User: My target is the EIIB domain of the MurNAc-GlcNAc-specific PTS component EIIBC from Staphylococcus haemolyticus: QQLAHHILDAVGGIDNVDNIIHCMTRVRLKINNETQVDYPKLKNIEGVLGVIQDERLQIVVGPGTVNEVSAEMVKLSGVQLGE
The starting antibody Fv is: VH: EVTLKESGPALVKPTQTLTLTCTFSGFSLSIKEMSFGWIRQPPGKALEWLANINNQDRKFYNPSLKNRLTISKDTSKNQVVLTMTNMDPVDTATYYCARRSIRGFDVWGQGTMVTVSS VL: DIQMTQSPSSLSASVGDRVTITCLASEDISGYLAWYQQKPGKAPKLLIYAADNLESGVPSRFSGSGSGTDYTLTISSLQPEDFATYYCQQYYGMISTFGGGTKVEIK

Structure prediction before any mutation:
Amino acid sequence: QQLAHHILDAVGGIDNVDNIIHCMTRVRLKINNETQVDYPKLKNIEGVLGVIQDERLQIVVGPGTVNEVSAEMVKLSGVQLGE
Amino acid sequence: EVTLKESGPALVKPTQTLTLTCTFSGFSLSIKEMSFGWIRQPPGKALEWLANINNQDRKFYNPSLKNRLTISKDTSKNQVVLTMTNMDPVDTATYYCARRSIRGFDVWGQGTMVTVSS
Amino acid sequence: DIQMTQSPSSLSASVGDRVTITCLASEDISGYLAWYQQKPGKAPKLLIYAADNLESGVPSRFSGSGSGTDYTLTISSLQPEDFATYYCQQYYGMISTFGGGTKVEIK
């Protein structure tokens, strides 16, 4: 049930996340060190519907979930939610 | 392996400002992108969280003490610094620094005892 | 801020006993609860994170459980080295709160 915790663990921990933004279905993370991201682990998390690596690491969680996950990620990391 | 070590005065007079430093050491590591906290423990009493600073240099303080606390990083010296103003005998405690992760405080310094007395 | 009520404040137990320590949060902390062990003169040591995950190197006789506001640390068979003070900590956010501690004594 701790989707935010599992995502943060899989992407290398709270210190590896520089910025968090979200859209309707995706959390989009700016990652400091890409080699710390465990993609197999990330893709296997229950509640993660897709992973897209672009300029930002995009994690598809769906429209009913994205706001809660983003808010929890901000709470755990203290990183400011971007625009 | 990472280690943390607190340093500062052992004795402070009432009303003075306490400055503590936490020196981070580890192989080829920098505190710039890391999160830390300060915790204190009066003799024989419970742990009390004081402040956190995250990887983006955002600062978070215990609400009951926030007007007295300042946390900062000095990345050039690999140090996290805590200042606490207007010290009082009730502030006598061991002060710890710790690394903050998604697991809470996973690495702690050994602590430094600060006595506040005339 | 979130208050943590830890109980009991102390307990006495014998080697081999099952020991249970509880923490009650004043609001839902979504499982972001850590347990620490502290021996006299030493810094706290992380035992359990995210309510039920053992930190590396922690013996399997330690376990955590709970959700929402109610959390428990269990030592299934108390050993001589387990006599210490135990603290819970909510870290649901960057503003944290510790419980009042539980001193576990031999006898």
Where do they meet?

Model: The heavy loops cover target H5, L8, D9, I14, D15, V17 and L76 through Q80. The light loops reach mainly Q2, H5, E72 and K75 through S77. I label antibody residues heavy or light and number them sequentially along each chain; unlabelled residues are the target's. All structures and binding effects here are computed, not measured.

User: What affinity change is expected for heavy S35->N?

Model: None to speak of. In CDR-H1, asparagine keeps serine's backbone and side-chain hydrogen bonds to D15 and adds contact with I14, to no evident benefit. The starting design remains the baseline.

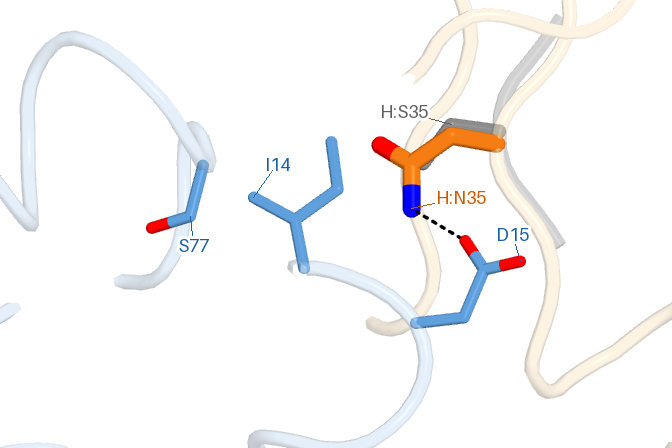
Heavy S35->N near target I14, D15 and S77, with the old side chain gray, the new orange and the target blue. The close-ups each come from a single predicted structure, whose polar contacts are dashed; the description keeps to bonds found in a majority of the models.

User: Is heavy N55->H/Q56->K/I102->L predicted to bind better, worse or the same?

Model: Better, and it becomes the baseline. In CDR-H2, histidine hydrogen-bonds to the I14 and V17 backbones and the D15 side chain, where asparagine bonded to the D15 and V17 backbones. Lysine trades glutamine's V79 contact for a salt bridge with D18. In CDR-H3, leucine adds L76 to the contacts with H5, L8, D9 and I14. Any of the three could contribute.

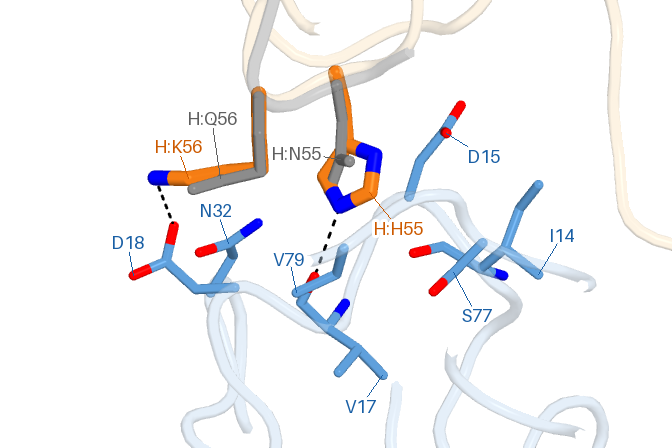
Heavy N55->H/Q56->K with target I14, D15, V17, D18 and V79.

User: Does heavy L102->I undermine the baseline's modelled binding?

Model: Yes, so leucine stays. Isoleucine keeps H5, L8, I14 and L76 but loses D9. It did reach D9 in the starting design, so leucine's advantage may lie in its overall fit to this helical surface.

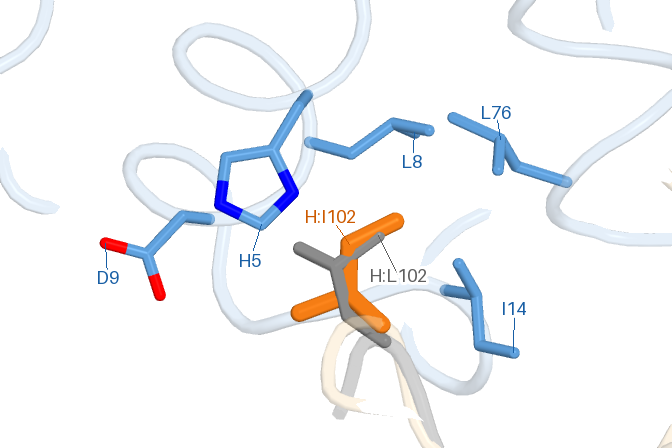
Heavy L102->I against target H5, L8, D9, I14 and L76.

User: Should heavy S35->E be avoided?

Model: Yes, predicted binding drops sharply. Both hydrogen bonds to D15 vanish, and glutamate puts its negative charge beside that aspartate, which probably repels it.

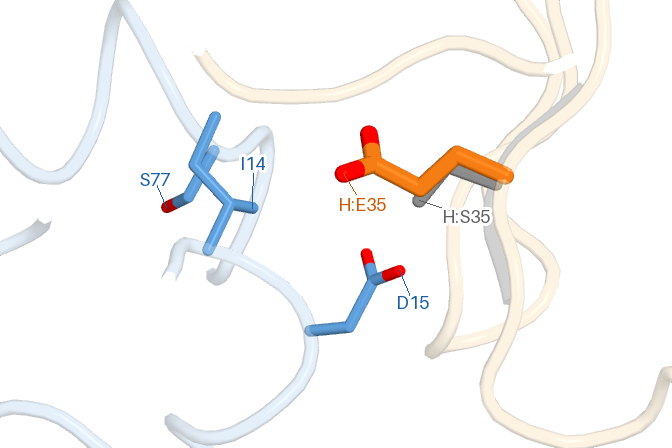
Heavy S35->E beside target I14, D15 and S77.

User: Judge heavy R58->T/F60->N: does computed binding drop?

Model: Yes, it drops. In CDR-H2, threonine keeps arginine's hydrogen bond to the G78 backbone but loses Q80, while asparagine gives up phenylalanine's packing against G78. The smaller side chains seem to cover this loop less well, though their effects cannot be separated.

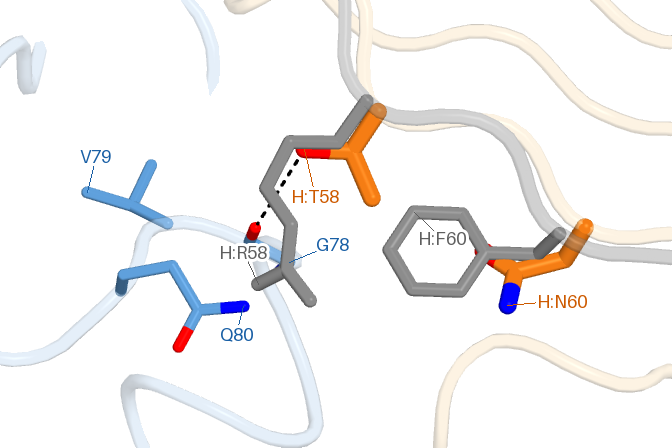
Heavy R58->T/F60->N along target G78, V79 and Q80.

User: How is affinity expected to change with heavy S101->F/light M94->Q?

Model: It falls steeply. In the baseline, heavy S101 only grazes I14, while light M94 in CDR-L3 rests on S77 and shares a backbone hydrogen bond with K75. The variant cannot be placed reliably on the target, so contacts cannot say which mutation is responsible.

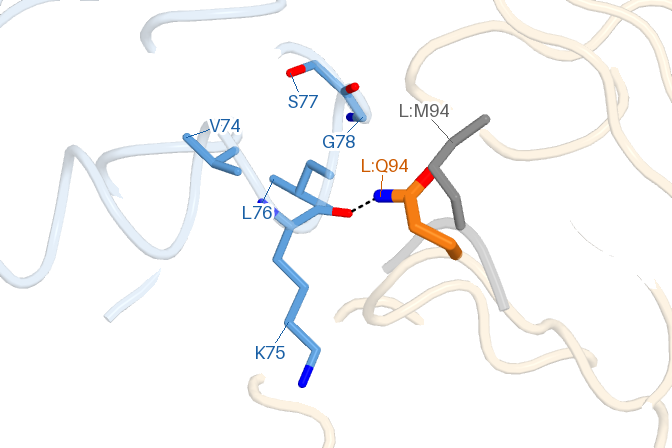
Light M94->Q near target K75, L76, S77 and G78.

User: Is heavy K56->S/S101->Y better than the baseline, worse or the same?

Model: Far worse in the prediction, again with no trustworthy binding arrangement. Serine cannot replace lysine's salt bridge to D18. Both this variant and the previous one put an aromatic ring at heavy 101, which suggests crowding, but neither isolates that change.

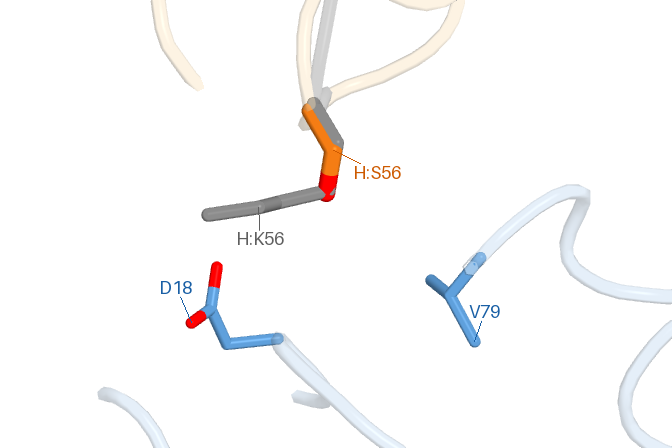
Heavy K56->S with target D18 and V79.

User: Does heavy S35->A undercut what the baseline does well?

Model: Yes, modelled binding weakens. Alanine lacks the hydroxyl and merely brushes D15, so the lost hydrogen bonds are the likely cost.

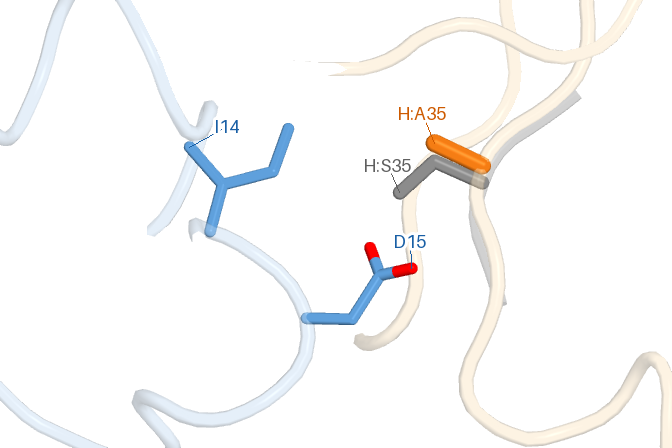
Heavy S35->A next to target I14 and D15.

User: Should I avoid light Y92->F?

Model: No, it boosts predicted binding and joins the baseline. Either ring at this CDR-L3 position lies against E72 and K75, so the contacts do not explain why removing the hydroxyl helps.

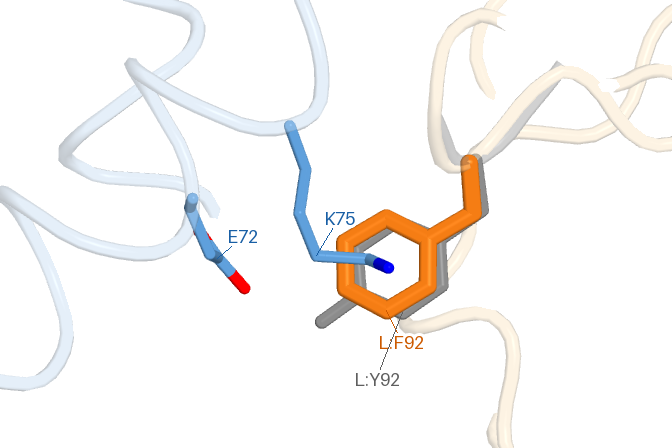
Light Y92->F against target E72 and K75.

User: Judge heavy S35->N on this baseline: does binding drop?

Model: Yes, it is predicted to, so serine stays. Asparagine keeps the side-chain hydrogen bond to D15 but now loses the backbone one, and heavy H55 loses its own bond to D15. The same mutation is neutral in the starting design, so its effect apparently depends on the surrounding residues.

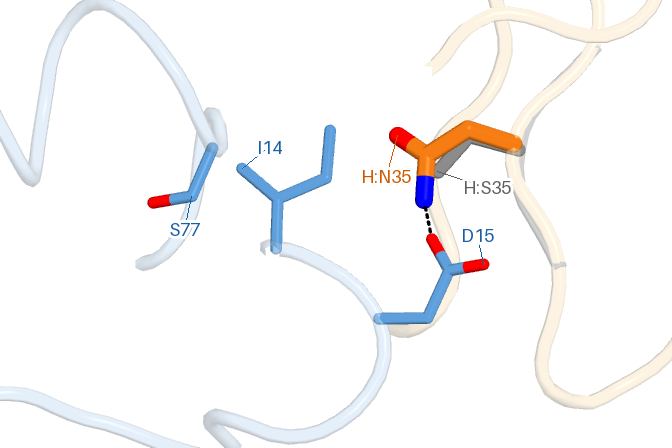
Heavy S35->N with target I14, D15 and S77.

User: What is the expected affinity change for heavy E33->R/light F92->T?

Model: An increase, and both mutations carry forward. In CDR-H1, glutamate only hydrogen-bonds to N32. Arginine lies against N32, bonds to the D15 backbone and forms a salt bridge with D18. Threonine gives up the ring's packing and just skims K75 and L76, while heavy S35 and heavy H55 each lose a bond to D15. A positive charge facing this acidic patch plausibly outweighs those losses, but neither mutation is tested alone.

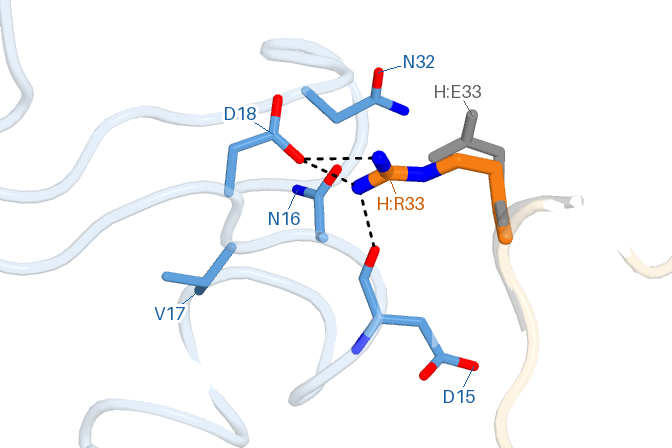
Heavy E33->R among target D15, N16, V17, D18 and N32.

User: How does heavy R33->G/heavy L102->I/light T92->Y compare with the baseline?

Model: Its computed binding is far worse. Glycine loses arginine's bonds to D15 and D18, isoleucine exchanges D9 for L76, and tyrosine settles against K75. Heavy K56 regains a salt bridge to D18 without rescuing the variant. Losing arginine probably matters, though isoleucine is already unfavorable by itself.

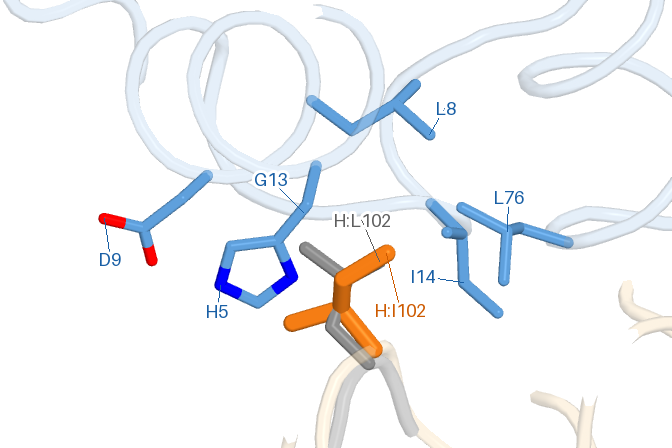
Heavy L102->I near target H5, L8, D9, I14 and L76.

User: Does heavy K56->P undermine the baseline?

Model: Yes, severely, according to the prediction. Contact shifts from D18 to V79, and light S30, light G31 and light M94 lose their backbone hydrogen bonds to the target. Proline removes a positive charge and restricts the backbone, so it may reshape CDR-H2 and shift the whole Fv.

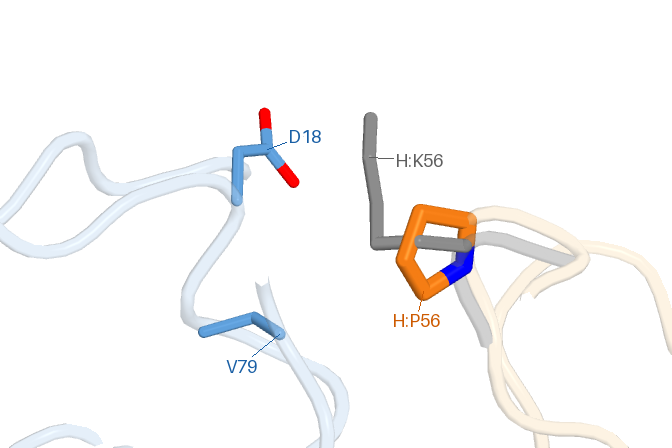
Heavy K56->P beside target D18 and V79.

User: Is heavy H55->N/L102->I one to avoid?

Model: Yes, expected binding drops. Asparagine keeps histidine's bonds to the I14 and V17 backbones and adds one to the D15 backbone, which heavy R33 loses. Isoleucine again swaps D9 for L76 and could account for the decline alone, leaving histidine's own value unsettled.

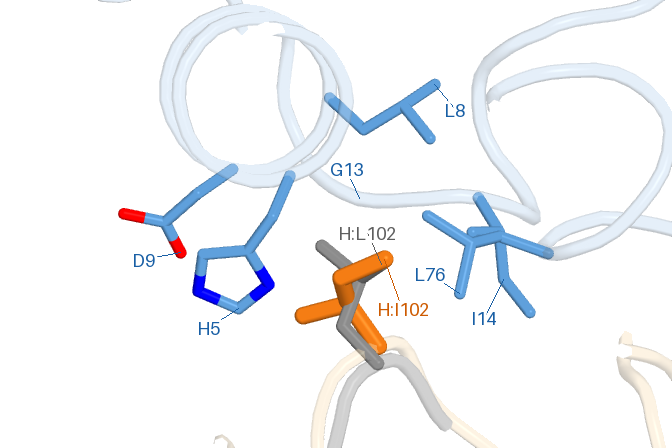
Heavy L102->I facing target H5, L8, D9, I14 and L76.

User: Which design comes out best, and what does this target want?

Model: The best carries heavy E33->R/N55->H/Q56->K/I102->L and light Y92->T. Its interface is confidently modelled, and it is predicted to bind far better than the start: VH: EVTLKESGPALVKPTQTLTLTCTFSGFSLSIKRMSFGWIRQPPGKALEWLANINHKDRKFYNPSLKNRLTISKDTSKNQVVLTMTNMDPVDTATYYCARRSLRGFDVWGQGTMVTVSS VL: DIQMTQSPSSLSASVGDRVTITCLASEDISGYLAWYQQKPGKAPKLLIYAADNLESGVPSRFSGSGSGTDYTLTISSLQPEDFATYYCQQYTGMISTFGGGTKVEIK

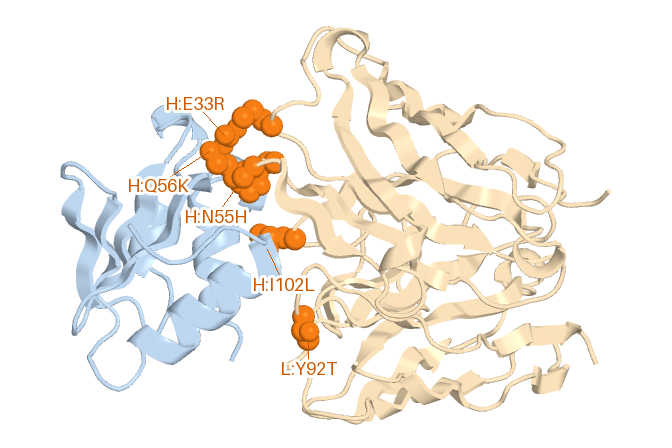
The final complex, with the target pale blue, the binder pale orange and side chains that differ from the start as orange spheres.

The predictions favor positive side chains at heavy 33 and heavy 56, facing the acidic D15 and D18 patch, although both arrive alongside other mutations. Single mutations support a small hydrogen-bonding serine at heavy 35, and leucine over isoleucine at heavy 102, against H5, L8, D9 and I14.

Polar side chains at heavy 54, 55, 58 and 100 hold the target's backbone, heavy F60 and light M94 cover S77 and G78, and light Y32 spans Q2, H5, E72 and L76. At light 92, phenylalanine beats tyrosine, yet the best design manages with threonine.

The predictions argue against glutamate or alanine at heavy 35, and asparagine there in the improved background. They also disfavor proline at heavy 56, shrinking heavy 58 and heavy 60 together and, less certainly, aromatic bulk at heavy 101.